# Mutating an antibody Fv against a Halobacteriovorax FHA domain-containing protein

The target was an FHA domain-containing protein from Halobacteriovorax: MICFEITDSSTPYILGSHTYKGNILTIGHSNSCTLIDPKSENLEMSLSKDKLYIENLRAGYFYKVNGKKISGKKVIAKGDVVNFSNITFTVLEFSYNHIDPITDIDNLYKKRIEESPELEEILSLIEKEFIHLEKIKYDEK

The starting Fv, numbered sequentially along each chain, was: VH: QVQLVESGGNVVQPGRSLRLSCTASGFTSKNATYHWVRQAPDKGLEWVAIILNSNSKRFYADSVKGRFTISRDNSKDTLYLQMNSLRAEDTAVYYCAKFKYDIQTNKLTQVWGQGTTVTVSS VL: DIQMTQSPSTLSASVGDRVTITCRASQSISALLAWYQQKPGKAPKLLIYKVSILQSGVPSRFSGSGSGTEFTLTISGLQPDDFATYYCQQVLTVFTFGQGTKVEIK

Predicted structure:
């Protein structure tokens, strides 16, 4: 679970506080991004165990954490302010223990479809089946 | 149940000022955005202004920039639209709305008021 | 400002018909388009967000498609409750609505 607030954006629809139940969240111009901003480079937030990471996905691009210029992958924490492209957000809360396995499956298949668009139809069918199986397993517990 | 109630609509002369209010009841949200949308008689919808709940970031349509100001009083859960230098083309029903976007489902929960009428005429 | 142009302005149809409404943006808005329904004397109702995501309580006969600059709202099997005015809205920047499409009973 990743909670954050977008306080500035050139794309008003993404403004405000968000709670995301998943390990990987992307913001940027790609249509596969969790939040789309066509004027922004792609940025990834990833939750691994009890650490939240941020990374710009374009080589040579920079972002700021609390005003400090960063390139590459960085651990961020509650209260950190991130600026990249035309977007500013604040980290509100995150927890690894609340990760939704169905969301992880969905993110995996979105990424594979982006890598191999010609396989979209079959990958979508396989994803649907894995999500169905995961729901059955969850309900039986 | 969430309700939005607009007030302050009136008949005024061009060049005058008017302040609209929008009061929410039974609902508080940390991650909502607040909007004013207007509709002139027998015309389509026109978005007017937006404000964030948490940091007061504000956006305006070009047609109202410099004349209208959106604001909030979080202690009263009230949204305001200060309208200065009113023109005949500002004549409309003004709706307030509260939007909450769900990043997980891509669904946008919306609550709309019933509207308040502003008439600007000589 | 991004201009949104809807066509047709008015559409006459019968119950059971398939209705298609087109919306064109003056520049690319990616997938950042919403569709609204409005009945006389009522506030607008959001039907579809981000081109194709049906909102809670919206019947499955409503669907949306498109990307970039051209978008469509389709109503498959028109019902009496669907006679209304429909608006597209770009949500990329300072939100703008199309002029509206009135769907009337034939």
């Amino acid at each position: 679970m990743i909670c954050f607030e977008i306080t500035d954006s050139s794309t008003p629809y993404i403004l405000g506080s968000h709670t995301y139940k998943g390990n990987i969240l992307t913001i940027g111009h790609s249509n596969s991004c969790t939040l789309i901003d066509p004027k922004s480079e792609n940025l990834e937030m990833s939750l691994s165990k009890d650490k939240l990471y941020i990374e710009n996905l374009r080589a040579g691009y920079f972002y700021k954490v609390n005003g400090k210029k960063i390139s590459g992958k960085k651990v961020i924490a509650k209260g950190d302010v991130v600026n990249f492209s035309n977007i500013t957000f604040t980290v509100l809360e995150f927890s690894y223990n609340h990760i939704d396995p169905i969301t992880d499956i969905d993110n995996l298949y979105k990424k594979r479809i982006e890598e191999s668009p010609e396989l979209e139809e079959i990958l979508s069918l396989i994803e649907k089946e894995f999500i169905h199986l995961e729901k059955i397993k969850y309900d039986e517990k | 149940q969430v309700q939005l109630v607009e007030s302050g609509g009136n008949v005024v002369q061009p060049g005058r000022s008017l302040r609209l209010s929008c009061t929410a009841s039974g609902f508080t949200s940390k991650n909502a955005t607040y909007h004013w949308v207007r509709q002139a008689p027998d015309k389509g919808l026109e978005w007017v202004a937006i404000i964030l709940n948490s940091n007061s970031k504000r956006f305006y349509a070009d047609s109202v920039k410099g004349r209208f100001t959106i604001s909030r009083d979080n202690s009263k859960d009230t949204l305001y639209l200060q309208m200065n230098s009113l023109r005949a083309e500002d004549t409309a029903v003004y709706y307030c709305a509260k939007f909450k976007y769900d990043i997980q489902t891509n669904k946008l929960t919306q609550v709309w008021g019933q509207g308040t009428t502003v008439t600007v005429s000589s | 400002d991004i201009q949104m142009t809807q066509s047709p302005s008015t559409l006459s149809a019968s119950v059971g018909d398939r209705v298609t409404i087109t919306c064109r943006a003056s520049q690319s808005i990616s997938a950042l388009l919403a569709w609204y329904q409005q009945k006389p004397g009522k506030a607008p109702k959001l039907l579809i967000y981000k081109v194709s995501i049906l909102q809670s309580g919206v019947p499955s006969r409503f669907s949306g498609s498109g990307s970039g600059t051209e978008f469509t709202l389709t109503i498959s099997g028109l019902q009496p409750d669907d006679f209304a005015t429909y608006y597209c809205q770009q949500v990329l920047t300072v939100f703008t609505f199309g002029q509206g499409t009135k769907v009337e009973i034939k």

Every structure and every effect on binding described here was predicted by computation, not measured.

## Trial 1: VH/VL interface residue change, VL A31I

VL A31I was predicted to weaken binding greatly. Ala31, in CDR-L1, had no steady target contact, and with isoleucine the Fv could not be placed reliably. The branched side chain may have been too bulky, though no lost contact explained the result.

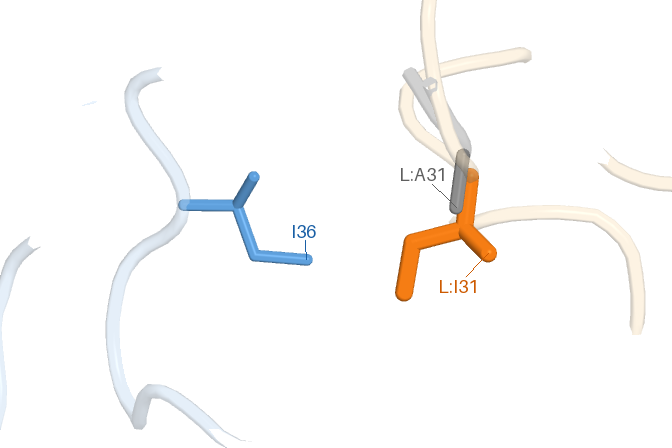
VL A31I is overlaid on the earlier pose near target Ile36, with the old side chain gray, the new one orange and the target blue. Each close-up shows one of several predicted models, with close polar atoms joined by dashes; the text counts only contacts that most of the models share.

## Trial 2: VH I103V

With VH I103V, predicted binding was sharply reduced. Ile103, in CDR-H3, had nestled among target Phe4, His18, Tyr20, Leu25, Thr34 and Leu35. Valine gave no dependable pose, perhaps because losing a carbon left this largely hydrophobic site underfilled.

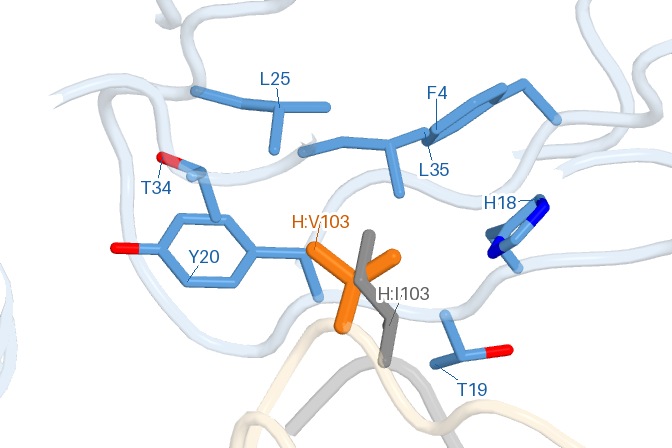
VH I103V is shown among target Phe4, His18, Tyr20, Leu25, Thr34 and Leu35.

## Trial 3: VH Q104I

VH Q104I ranked far lower than the working design. Gln104, in CDR-H3, had rested against target Tyr20 and Lys21 and hydrogen-bonded to the Lys21 backbone. Isoleucine's side chain cannot make that bond, which may explain why the docking became uncertain.

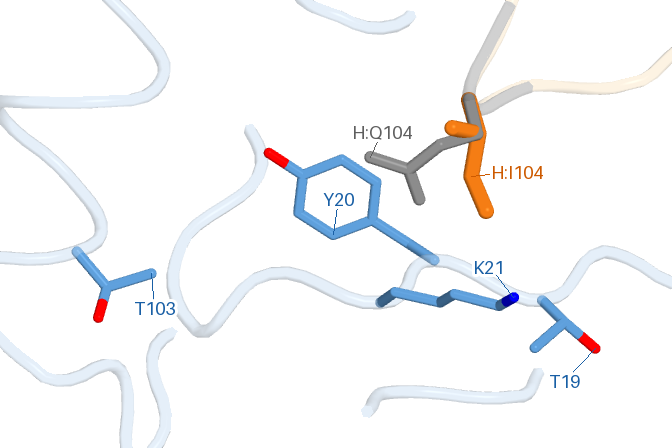
VH Q104I appears beside target Thr19, Tyr20 and Lys21.

## Trial 4: VH F59W

VH F59W left predicted binding essentially unchanged and was not kept. Either ring at this CDR-H2 position lay against target Leu15. The VL Leu92 backbone gained a hydrogen bond to target Thr11, without a clear net benefit.

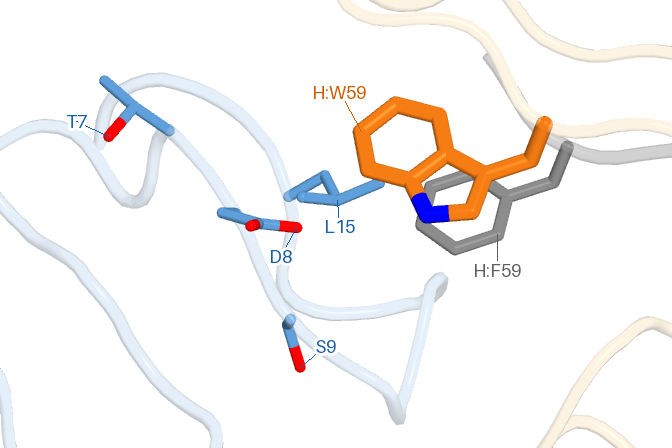
VH F59W is drawn with target Thr7, Asp8, Ser9 and Leu15.

## Trial 5: VL T93L

VL T93L made the Fv less likely to bind, by the model. Thr93, in CDR-L3, had only grazed target Ser10, Pro12 and Lys39. Leucine left the pose unresolved, possibly because it was too large and greasy for this fairly polar edge.

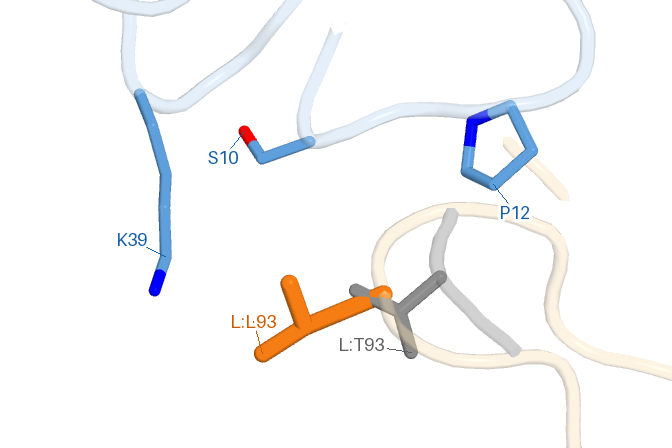
VL T93L is shown near target Ser10, Pro12 and Lys39.

## Trial 6: VH I103L

The modelled interaction got much weaker with VH I103L. Isoleucine's packing around target Phe4, Tyr20 and Leu35 gave way to an unreliable placement. Leucine has the same size but branches differently, so alongside valine it suggested that shape mattered here as well as hydrophobicity.

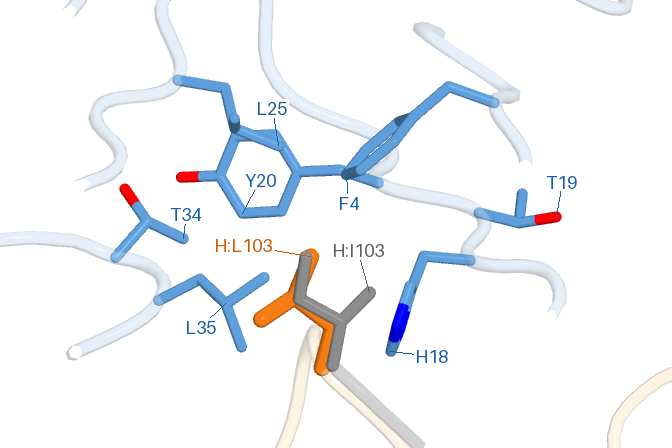
VH I103L appears among target Phe4, His18, Tyr20, Leu25, Thr34 and Leu35.

## Trial 7: VH S54T

VH S54T ranked about level with the working design, so serine stayed. Both residues hydrogen-bonded from CDR-H2 to target Glu5. The hydroxyl was preserved, and the extra methyl apparently added little.

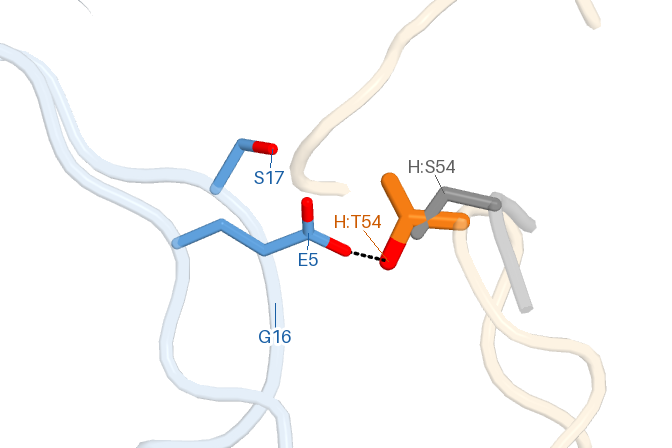
VH S54T is shown by target Glu5, Gly16 and Ser17, with the old binder overlaid on the new pose.

## Trial 8: VH Q104F

Predicted binding fell steeply with VH Q104F. Glutamine's contacts with target Tyr20 and Lys21 were replaced by no convincing arrangement. An aromatic ring, like isoleucine, lacked the amide, again hinting that the bond to the target backbone mattered.

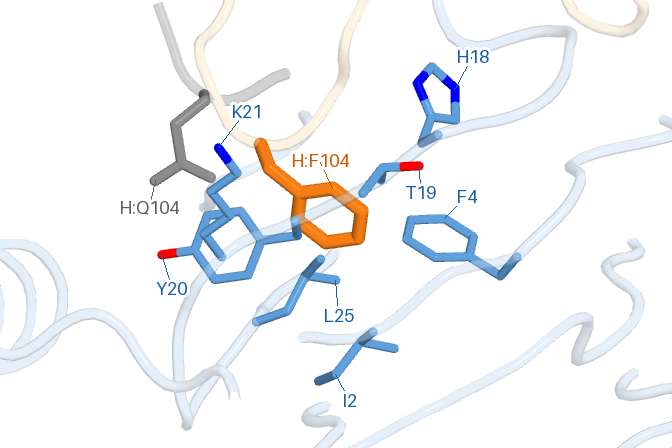
VH Q104F is overlaid on the earlier pose, with target residues including Phe4, Tyr20 and Lys21.

## Trial 9: VH F59M

VH F59M was predicted to weaken binding. Methionine touched target Pro12 in place of Leu15. VH Asn55 lost its hydrogen bond to the target Thr7 backbone and VH Ile103 lost target Phe4, although the VL Leu92 backbone gained a bond to target Thr11. Since tryptophan was tolerated, an aromatic ring probably seated this region better.

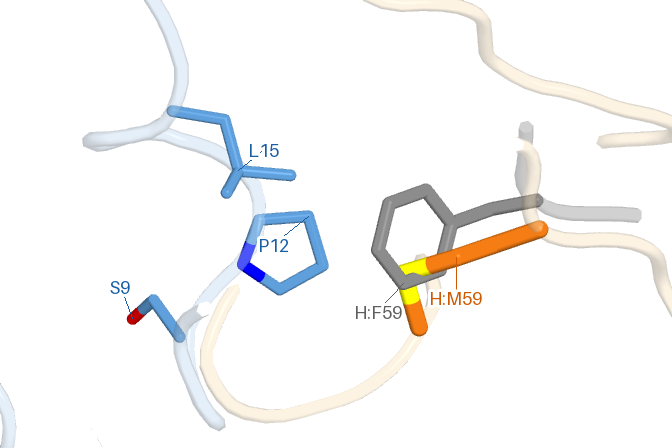
VH F59M is drawn with target Ser9, Pro12 and Leu15.

## Trial 10: VH N106F

By the model, VH N106F made binding far less likely. Asn106, in CDR-H3, had merely brushed target Thr34, yet phenylalanine gave no trustworthy pose. So faint a contact did not explain the drop; the ring may have disturbed the loop.

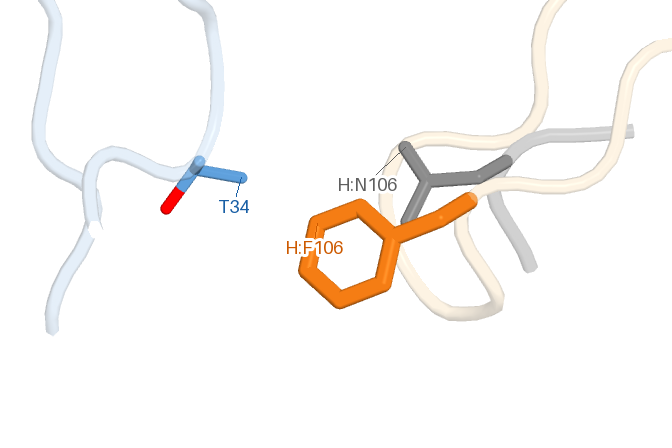
VH N106F appears next to target Thr34.

## Trial 11: VH K57I

VH K57I greatly weakened the modelled interaction. Lys57, in CDR-H2, had formed a salt bridge with target Asp8, and the isoleucine variant could not be docked with confidence. Leaving that carboxylate without its positive partner was the likely cost.

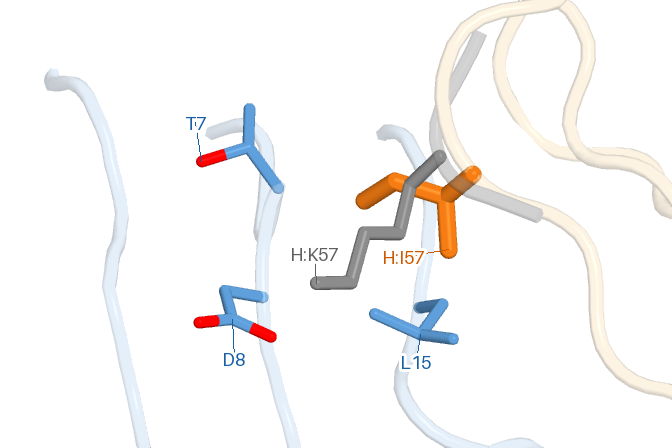
VH K57I is shown with target Thr7, Asp8 and Leu15.

## Trial 12: VL F95Y

VL F95Y was predicted to strengthen binding and entered the working design. Tyrosine kept phenylalanine's contact from CDR-L3 to target Pro12, a favorable pairing of aromatic ring and proline, while VL Leu32 gained packing against target Ile36. The new hydroxyl showed no hydrogen bond to the target, so the benefit may have come from a subtle reseating.

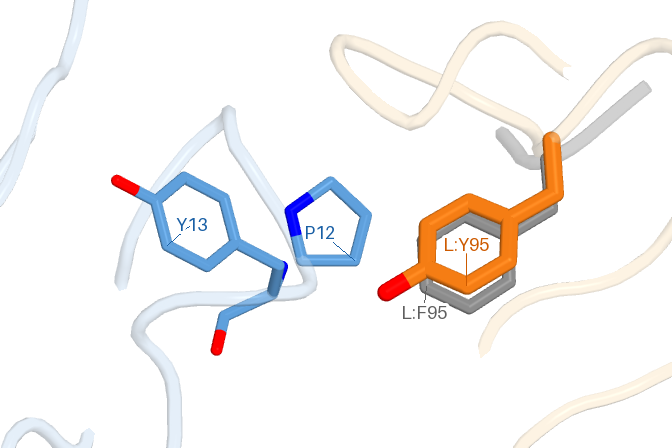
VL F95Y is drawn beside target Pro12 and Tyr13.

## Trial 13: VH T33N

VH T33N ranked lower than the working design, which now carried VL Tyr95. Thr33, in CDR-H1, had made no lasting target contact, and asparagine only skimmed target Leu15. An amide is a poor partner for leucine, but the contacts gave no firm explanation.

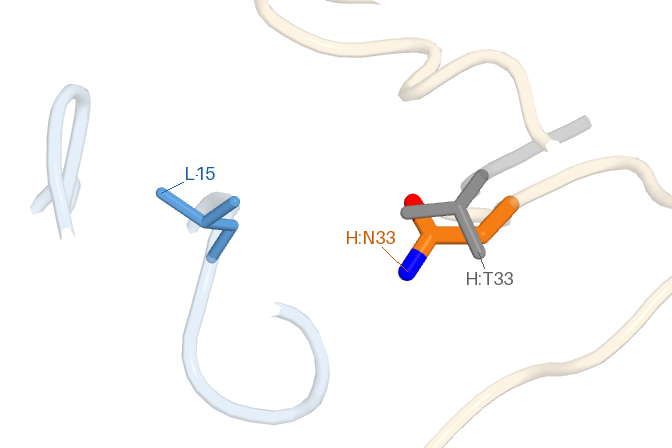
VH T33N appears near target Leu15.

## Trial 14: VH N31H

Predicted binding was reduced by VH N31H. In the working design, this CDR-H1 asparagine both touched and hydrogen-bonded to target Ser17; histidine kept only the packing. VH Tyr101 gained contact with target His18, as did VL Tyr49 and Val91 with target Tyr13, but VH Phe59 lost target Pro12 and VL Leu32 lost target Ile36. The losses seemingly outweighed the gains.

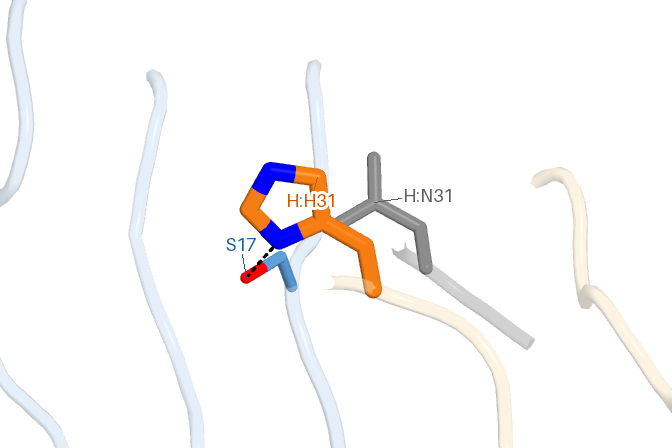
VH N31H is shown against target Ser17.

## Trial 15: VL L92A

The modelled interaction got stronger with VL L92A, and the mutation was kept. Alanine retained leucine's contact from CDR-L3 to target Pro38 and added a backbone hydrogen bond to target Thr11. In CDR-L1, VL Ser30 gained a hydrogen bond to the target His29 backbone, and the VL Ala31 backbone gained one to target Asn31. The smaller side chain plausibly let both loops settle closer.

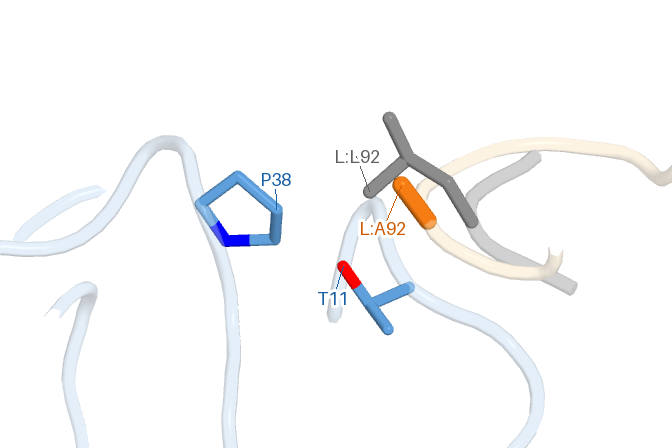
VL L92A is drawn with target Thr11 and Pro38.

## The final design and what the target wanted

The best design combined VL L92A/F95Y. It ranked far higher than the start, with a moderately confident predicted interface.

Its sequence was: VH: QVQLVESGGNVVQPGRSLRLSCTASGFTSKNATYHWVRQAPDKGLEWVAIILNSNSKRFYADSVKGRFTISRDNSKDTLYLQMNSLRAEDTAVYYCAKFKYDIQTNKLTQVWGQGTTVTVSS VL: DIQMTQSPSTLSASVGDRVTITCRASQSISALLAWYQQKPGKAPKLLIYKVSILQSGVPSRFSGSGSGTEFTLTISGLQPDDFATYYCQQVATVYTFGQGTKVEIK

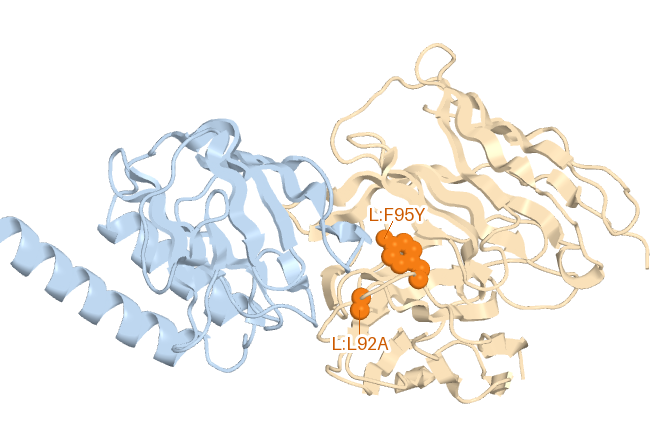
The whole final complex is shown with the target pale blue, the binder pale orange and the side chains changed by VL L92A/F95Y as orange spheres.

On VH, the predictions favored keeping Ile103 in the hydrophobic site around target Phe4, Tyr20 and Leu35, the Gln104 amide at the target Lys21 backbone, and the Lys57 charge opposite target Asp8. They also favored an aromatic ring at VH 59 against target Leu15 and asparagine at VH 31 beside target Ser17, while VH 54 accepted serine or threonine. On VL, they preferred tyrosine at 95 against target Pro12 and a small alanine at 92 by target Thr11 and Pro38.

The predictions argued against reshaping VH Ile103, even conservatively, and against trading the polar contacts of VH Gln104 or Lys57 for hydrophobic ones. They also disfavored larger hydrophobic residues at VL 31, VL 93 and VH 106, and asparagine at VH 33: having little contact with the target did not make those positions free to change.